The target is a ribosomal L7Ae/L30e/S12e/Gadd45 family protein from a Candidatus Aenigmatarchaeota archaeon, or possibly one domain of it: MDIIEKLPALNHTVGTNEVVKGIKAGRIDMVVFAKNCPEFLVKKIKETKSIEMYIFNGDQKNLGTRLGKPFPVALVGYENKGDHKSVIY

The starting binder is an 84-residue minibinder: SGEREALSKLLVPLFEEAEDYVRRADAAVKARASWAAVKALLDEMKKIIDRMVRLLKDEKDKKHLRELRDLTYGHFRRRVLAQQ

Modelled complex:
């Protein structure tokens, strides 16, 4: 998986259950993991659907801060609203 | 393998439950609840994380879960103190 420095400026979803639900519904087509996201969560996302997956260049604390959350975030989902690559450079 | 699949089936729902307690704690802080009320929710998250740590075999995953647990307490404690 590619490592990214910037997160998409798109509606995001946090919470493993909500991300999985969004993937199955076709609403979420990209997931970003913290560098230290537990492997069993990465595996859960991979087995849910083949979608774009990236690693944020930061741990769960850094990802939480970047998302404006007052708690660490292991993974985050993004809605299918366009070309993610042009915004995650 | 079958062992990893069985473990994942157990661990994912536990982690989702832990995430739910964190969301409840966030809501409690936003509602100006006392540290005691917020901590009670985080204590439930801790019980779940500690159970997951005991079930895991991968020491790297154990370490990351312990970090998540400890950082979460620290974040919420600081938020509550800053509101007082």
């Amino acid at each position: 998986m590619d490592i990214i420095e910037k997160l998409p400026a798109l509606n995001h979803t946090v919470g493993t259950n909500e991300v999985v639900k969004g993937i199955k519904a076709g609403r979420i087509d990209m997931v970003v993991f913290a560098k230290n996201c537990p492997e069993f969560l990465v595996k859960k996302i991979k087995e849910t659907k083949s979608i774009e997956m990236y690693i944020f260049n930061g741990d769960q604390k850094n990802l939480g801060t970047r998302l404006g959350k007052p708690f660490p975030v292991a993974l985050v989902g993004y809605e299918n609203k366009g070309d993610h690559k042009s915004v995650i450079y | 393998s079958g062992e990893r699949e069985a473990l994942s089936k157990l661990l994912v729902p536990l982690f989702e439950e832990a995430e739910d307690y964190v969301r409840r704690a966030d809501a409690a802080v936003k509602a100006r609840a006392s540290w005691a009320a917020v901590k009670a929710l985080l204590d439930e998250m801790k019980k779940i994380i500690d159970r997951m740590v005991r079930l895991l075999k991968d020491e790297k995953d154990k370490k990351h879960l312990r970090e998540l647990r400890d950082l979460t307490y620290g974040h919420f404690r600081r938020r509550v103190l800053a509101q007082q």

The site on the target includes the helical residues Thr16, Asn17, Glu39, Phe40, Leu41, Lys43, Lys44, Gln60 and Lys61, along with the loop residues Gly15, Asn36, Cys37, Pro38, Pro70, Phe71, Pro72 and Ala74. The binder meets it mainly with helices 1 and 3. Each candidate makes one substitution in the incumbent, the best design so far, and is compared with it. All structures and outcomes here are computed predictions, untested by experiment.

## Position 4

What happens with Arg4→Trp, near the start of the binder's helix 1?

The predicted effect is strongly negative, and the starting design remains the incumbent. Arg4 lies near the target's Lys43, so removing its positive charge might seem helpful. With tryptophan, however, the binder cannot be placed on the target with confidence. The bulky ring may be hard to accommodate, but the contacts do not establish a cause.

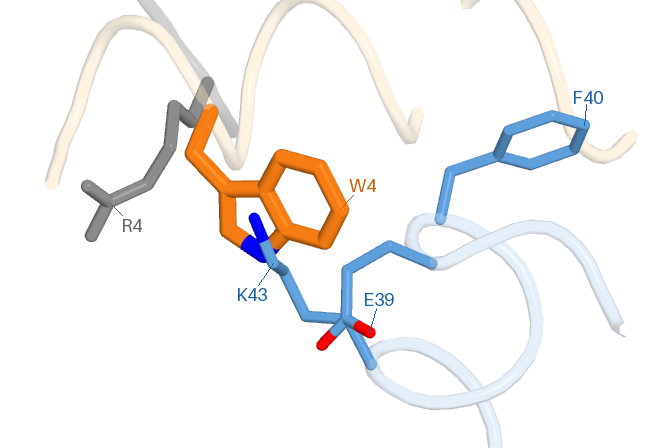
Arg4→Trp overlaid on the incumbent's pose near target Glu39, Phe40 and Lys43, with the old side chain gray, the new one orange and target residues blue. Throughout, dashed lines are the polar contacts of just the one model drawn; a bond that most other predictions lack is treated as absent in the text.

## Position 26

How does Asp26→Phe fare, at the far end of helix 1?

It is computed to be neutral and is not kept. Aspartate rests against the target's Phe71, while phenylalanine reaches both Phe71 and Pro70. The binder's Arg79 meanwhile loses its own contact with that proline, so one contact may simply replace another.

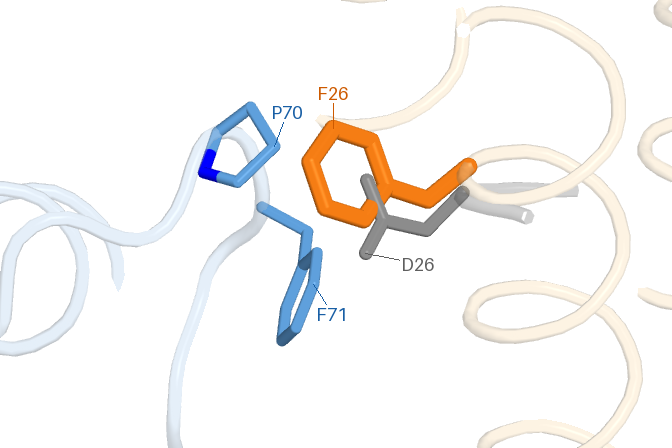
Asp26→Phe beside the target's Pro70 and Phe71.

## Position 72

What does Thr72→Ile do in helix 3?

This substitution is computed to be unfavorable, so the incumbent stands. The binder's Thr72 only grazes the target's Pro72. Isoleucine might be expected to fill the gap with nonpolar surface, yet the candidate has no reliable bound arrangement. That leaves no new contacts from which to read a reason.

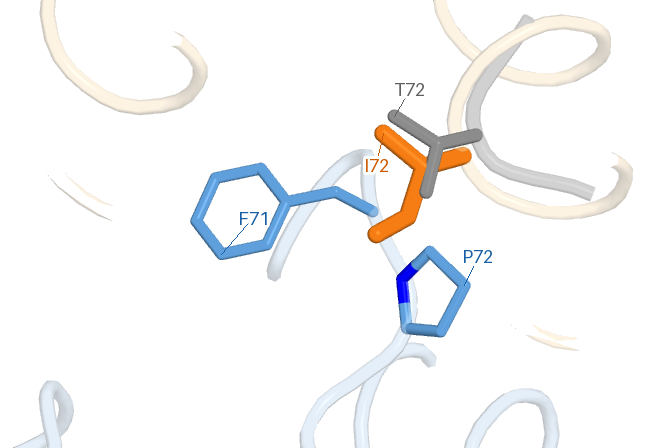
Thr72→Ile overlaid on the incumbent's pose, with the target's Phe71 and Pro72.

## Position 16

What follows from Glu16→Val, midway along helix 1?

The predicted effect is positive, and this candidate becomes the incumbent. Both side chains lie against the target's Thr16 and Asn17. Valine may suit the spot because it covers them without bringing a charge into the interface. A salt bridge also appears between the binder's Arg23 and the target's Glu18, though it need not be the source of the gain.

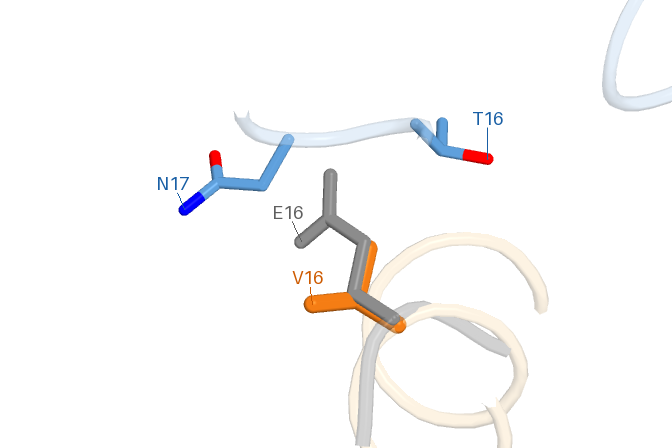
Glu16→Val beside the target's Thr16 and Asn17.

## Position 8

Does Ser8→Asn in helix 1 change the picture?

The prediction is essentially unchanged, and serine stays. Serine skims the target's Phe40 and Lys43, whereas the longer asparagine settles against Phe40. A polar amide probably has little to offer that hydrophobic ring.

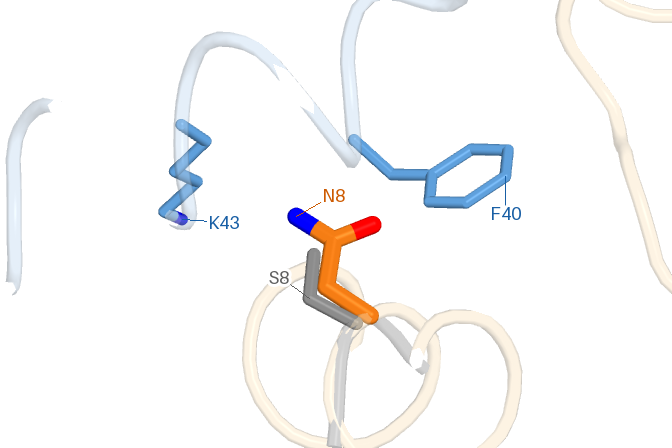
Ser8→Asn with the target's Phe40 and Lys43.

## Position 65

How does Leu65→Ile compare, in helix 3?

Its predicted effect is neutral, so leucine is retained. Leucine contacts the target's Pro38. Isoleucine keeps that contact and adds the target's Phe40, which the binder's Leu56 now touches too. The two side chains are alike in size and hydrophobicity and appear to serve equally well, despite the added contacts.

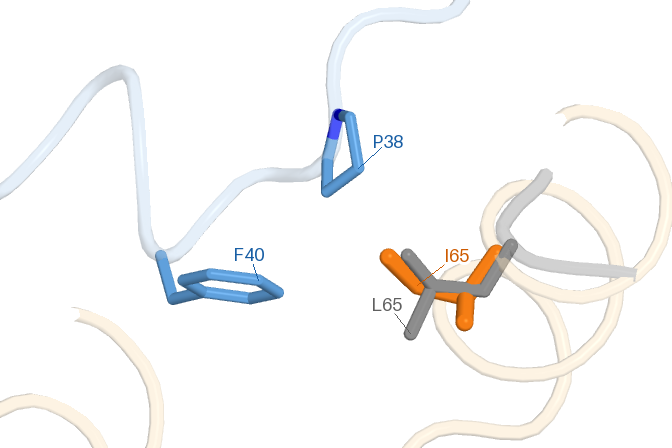
Leu65→Ile beside the target's Pro38 and Phe40.

## Position 68

What is the effect of Leu68→Phe, one turn further along helix 3?

It is computed to be favorable, and Phe68 joins Val16 in the new incumbent. The partner is still the target's Pro72, but it now meets an aromatic ring. Proline rings often sit well against aromatic faces, which may account for the improvement. The binder's Leu65 also comes into contact with the target's Phe40.

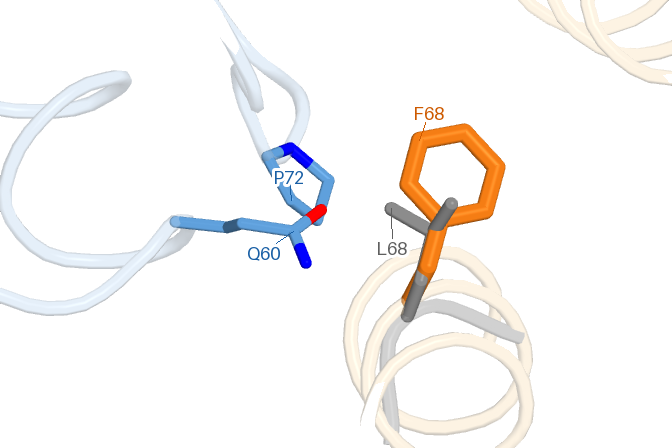
Leu68→Phe with the target's Gln60 and Pro72.

## Position 65, tyrosine

What comes of Leu65→Tyr in helix 3?

A large negative effect is predicted, and the substitution is dropped. In the incumbent, Leu65 nestles against the target's Pro38 and Phe40. With tyrosine, no dependable placement of the binder emerges. Since isoleucine is tolerated, a plausible inference is that the space fits a medium aliphatic side chain but not a long ring tipped with a hydroxyl.

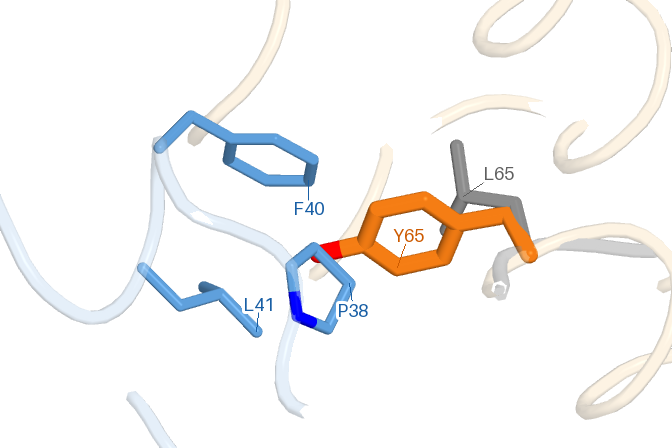
Leu65→Tyr overlaid on the incumbent's pose, with the target's Pro38, Phe40 and Leu41.

## Position 75

How does the design respond to His75→Ser, late in helix 3?

The predicted effect is positive, and Ser75 is carried forward. In the incumbent, histidine both leans on the target's Pro70 and forms a hydrogen bond to its backbone. Serine keeps only the hydrogen bond. Lost packing does not itself explain a gain, but a small hydroxyl may satisfy the loop's backbone with less crowding.

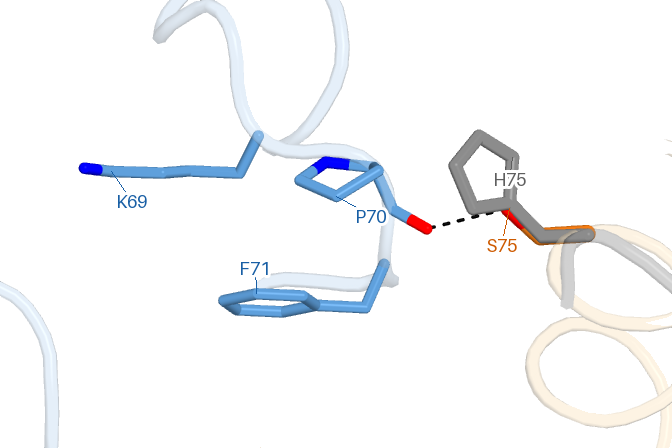
His75→Ser with the target's Lys69, Pro70 and Phe71.

## Position 65, asparagine

What about Leu65→Asn in helix 3?

The change is computed to be unfavorable, and Leu65 stays. Where leucine sits firmly on the target's Pro38 and Phe40, asparagine makes only glancing contact. Its shape resembles leucine's, but its amide is polar. Taken with isoleucine and tyrosine, this suggests that the position needs both moderate size and hydrophobic character.

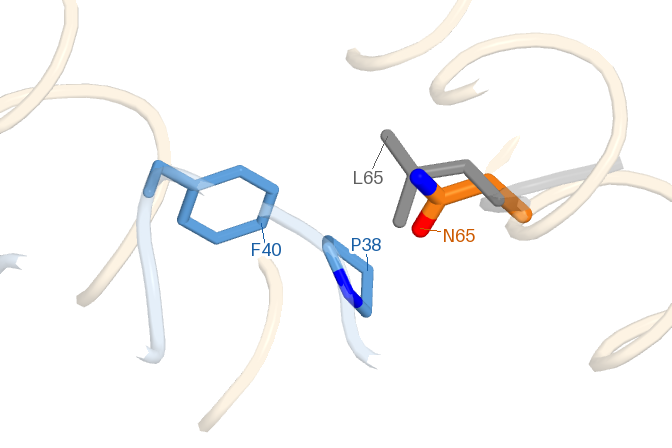
Leu65→Asn beside the target's Pro38 and Phe40.

## Position 19

What does Glu19→Ala do in helix 1?

It is computed to be highly unfavorable and is discarded. Glu19 lies against the target's Thr16 and hydrogen-bonds to both its side chain and its backbone. Alanine holds no consistent contact with the target, and the binder adopts a different pose. Hydrogen bonds depend on direction, so these probably help fix the position of the whole helix.

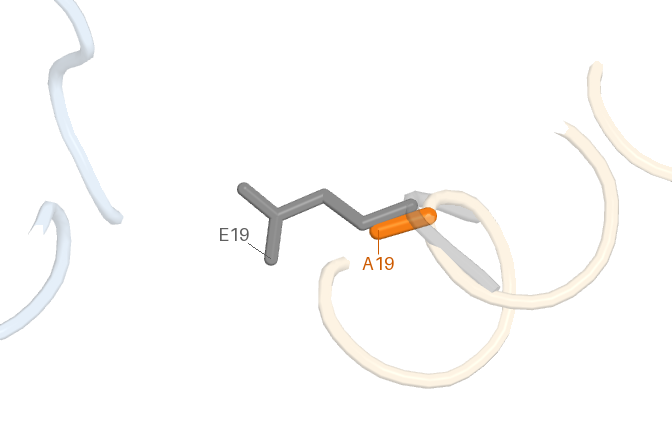
Glu19→Ala with the incumbent overlaid on the candidate's pose and no target residues drawn.

## Position 22

Where does Val22→Ser, also in helix 1, leave the design?

The predicted effect is negative, so valine is kept. Val22 presses against the target's Phe71, while serine has no lasting contact with the target. The smaller, polar side chain likely leaves part of that aromatic ring uncovered.

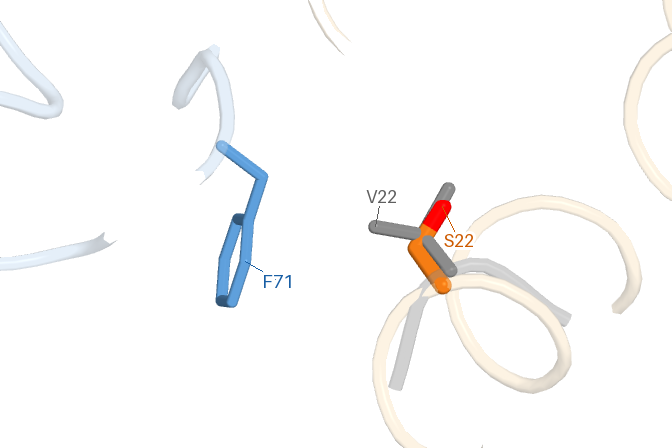
Val22→Ser beside the target's Phe71.

## Position 23

What is the outcome of Arg23→Asn, next door in helix 1?

No real difference is predicted, and the incumbent holds. Arginine's salt bridge to the target's Glu18 disappears, and asparagine merely brushes the target's Phe71. The bridge therefore seems dispensable, perhaps because water competes well for such charges. This also makes it a less likely explanation for the gain from Glu16→Val.

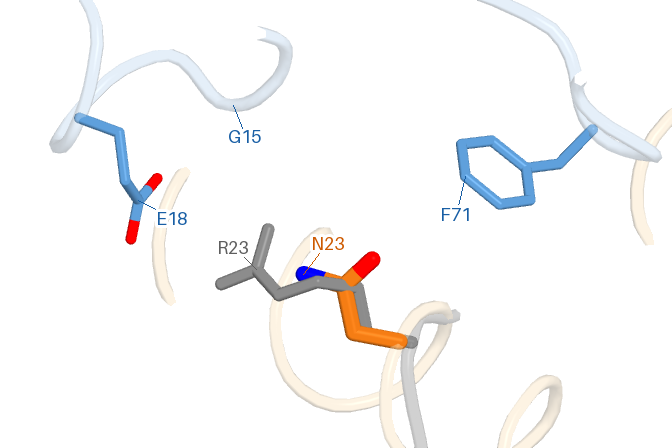
Arg23→Asn with the target's Gly15, Glu18 and Phe71.

## Position 64

How does His64→Leu fare in helix 3?

It is computed to be neutral and is not adopted. Both residues contact the target's Asn36 and Pro38, but leucine cannot make histidine's hydrogen bond to the Asn36 backbone.

Other contacts shift too. The binder's Phe76 gains the target's Pro70, and its Leu65 loses the target's Phe40. Hydrogen bonds from binder Asp61 to the backbone of target Glu39, and from binder Glu67 to target Asn36, also go. Either these changes balance out or they matter little.

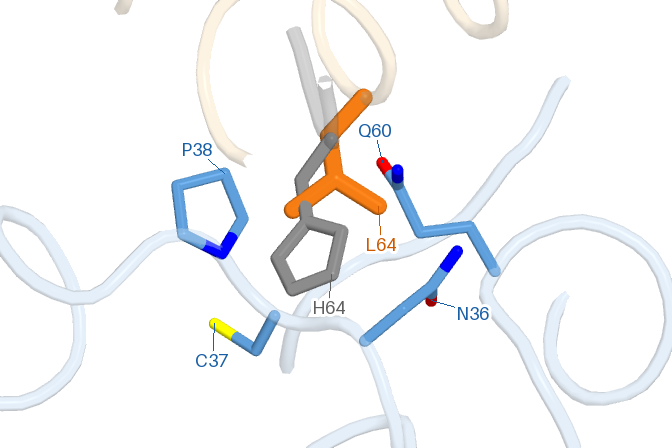
His64→Leu with the target's Asn36, Cys37, Pro38 and Gln60.

## Position 11

What results from Leu11→Ile in helix 1?

The computed outcome is about level, so Leu11 remains. Either side chain rests on the target's Phe40. Around that ring, the binder's Leu56 gains a contact and its Val12 loses one. The hydrophobic cluster seems able to rearrange around a similar residue at little cost.

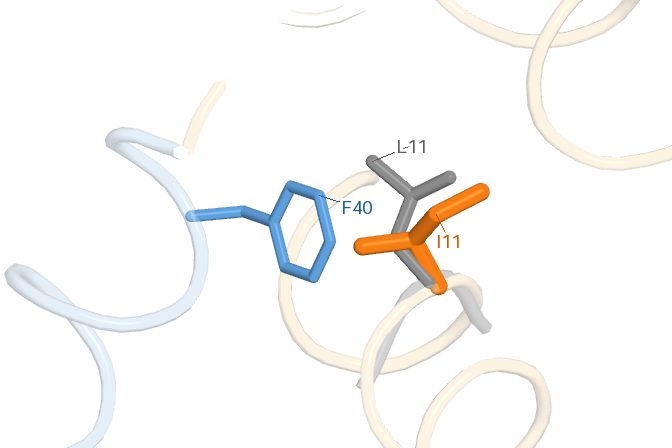
Leu11→Ile beside the target's Phe40.

## Position 64, phenylalanine

What happens with His64→Phe in helix 3?

The substitution is computed to be favorable and enters the incumbent. Phenylalanine gives up histidine's hydrogen bond to the target's Asn36 but still contacts Asn36 and Pro38. It also reaches the target's Cys37, Gln60 and Ala74, and a hydrogen bond involving backbone links it to Gln60.

The shifts at the binder's Asp61, Leu65, Glu67 and Phe76 match those seen with leucine, which brings no benefit. The gain therefore probably comes from the broad ring filling this part of the site more completely.

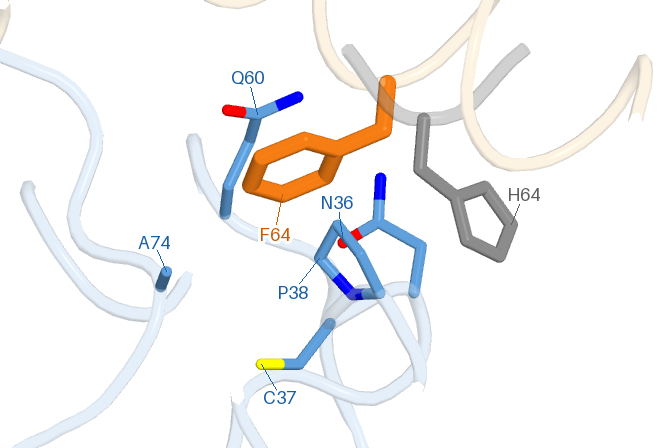
His64→Phe with the target's Asn36, Cys37, Pro38, Gln60 and Ala74.

## Position 67

What does Glu67→Asp do in helix 3?

The predicted effect is negligible, and glutamate stays. In this incumbent, Glu67 only just reaches the target's Asn36 and Gln60, and the shorter aspartate keeps a faint contact with Gln60 alone. With the charge preserved, there is apparently little to lose.

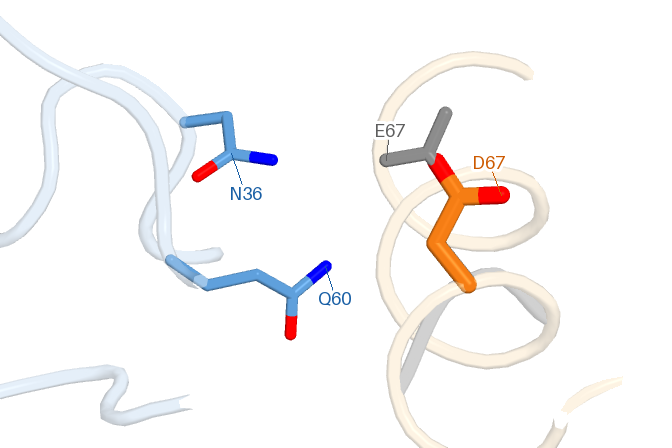
Glu67→Asp with the target's Asn36 and Gln60.

## Position 19, glutamine

How does Glu19→Gln compare, in helix 1?

It is computed to be neutral, leaving Glu19 in place. Glutamine loses the packing against the target's Gly15 and Thr16 but preserves the hydrogen bonds to Thr16's backbone and side chain. Set beside the alanine result, this suggests that reach and hydrogen bonding matter here, while the negative charge is optional.

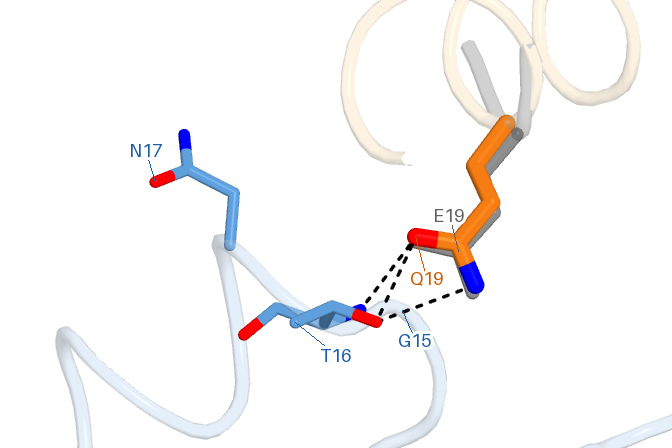
Glu19→Gln with the target's Gly15, Thr16 and Asn17.

## Position 12

What follows from Val12→Ala in helix 1?

The prediction hardly moves, and valine is retained. Valine touches the target's Phe40 and Lys44, whereas alanine touches only Lys44. The binder's Leu11, Phe15 and Met52 may already cover Phe40 well enough to make that contact expendable.

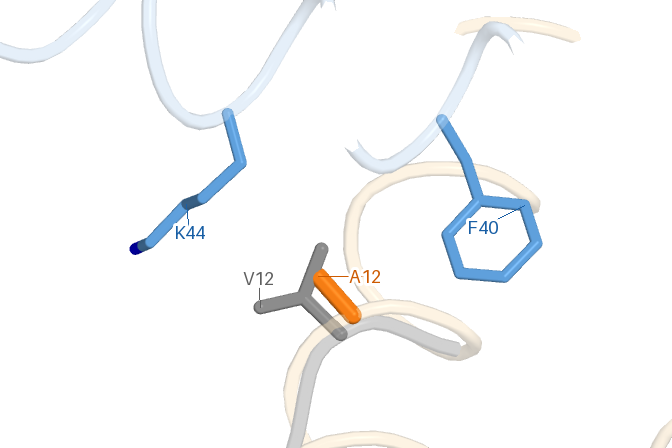
Val12→Ala beside the target's Phe40 and Lys44.

## The resulting design

The best design overall carries Glu16→Val + His64→Phe + Leu68→Phe + His75→Ser: SGEREALSKLLVPLFVEAEDYVRRADAAVKARASWAAVKALLDEMKKIIDRMVRLLKDEKDKKFLREFRDLTYGSFRRRVLAQQ

It is predicted to be far better than the starting design, and its interface is modelled with confidence.

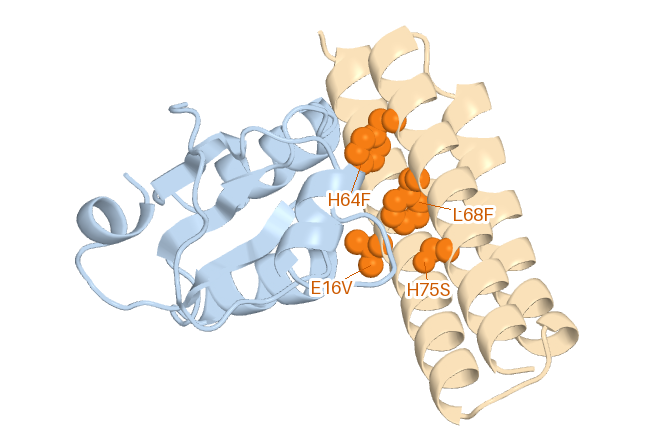
The whole final complex, with the target pale blue, the binder pale orange and side chains that differ from the start shown as orange spheres.

## What this target wants

The predictions favor hydrophobic cover for the target's rings. Its Phe40 is met by the binder's Leu11, Val12, Phe15 and Met52, although Phe15 and Met52 are never varied, and its Phe71 by the binder's Val22. On the binder, phenylalanine is favored at position 64, across the target's Asn36–Pro38 stretch, Gln60 and Ala74, and at position 68, against the target's Pro72. Binder position 65 suits leucine or isoleucine, and position 16 does better with valine than glutamate.

Two polar contacts complete the pattern. The predictions favor glutamate or glutamine at binder position 19, hydrogen-bonded to the target's Thr16, and a small serine at position 75, bonded to the backbone of the target's Pro70.

On the binder, they argue against alanine at 19, serine at 22, tyrosine or asparagine at 65, tryptophan at 4 and isoleucine at 72. The substitutions tried at 8, 11, 12, 23, 26 and 67 make little predicted difference, so an added contact or salt bridge is not in itself a sign of a better design.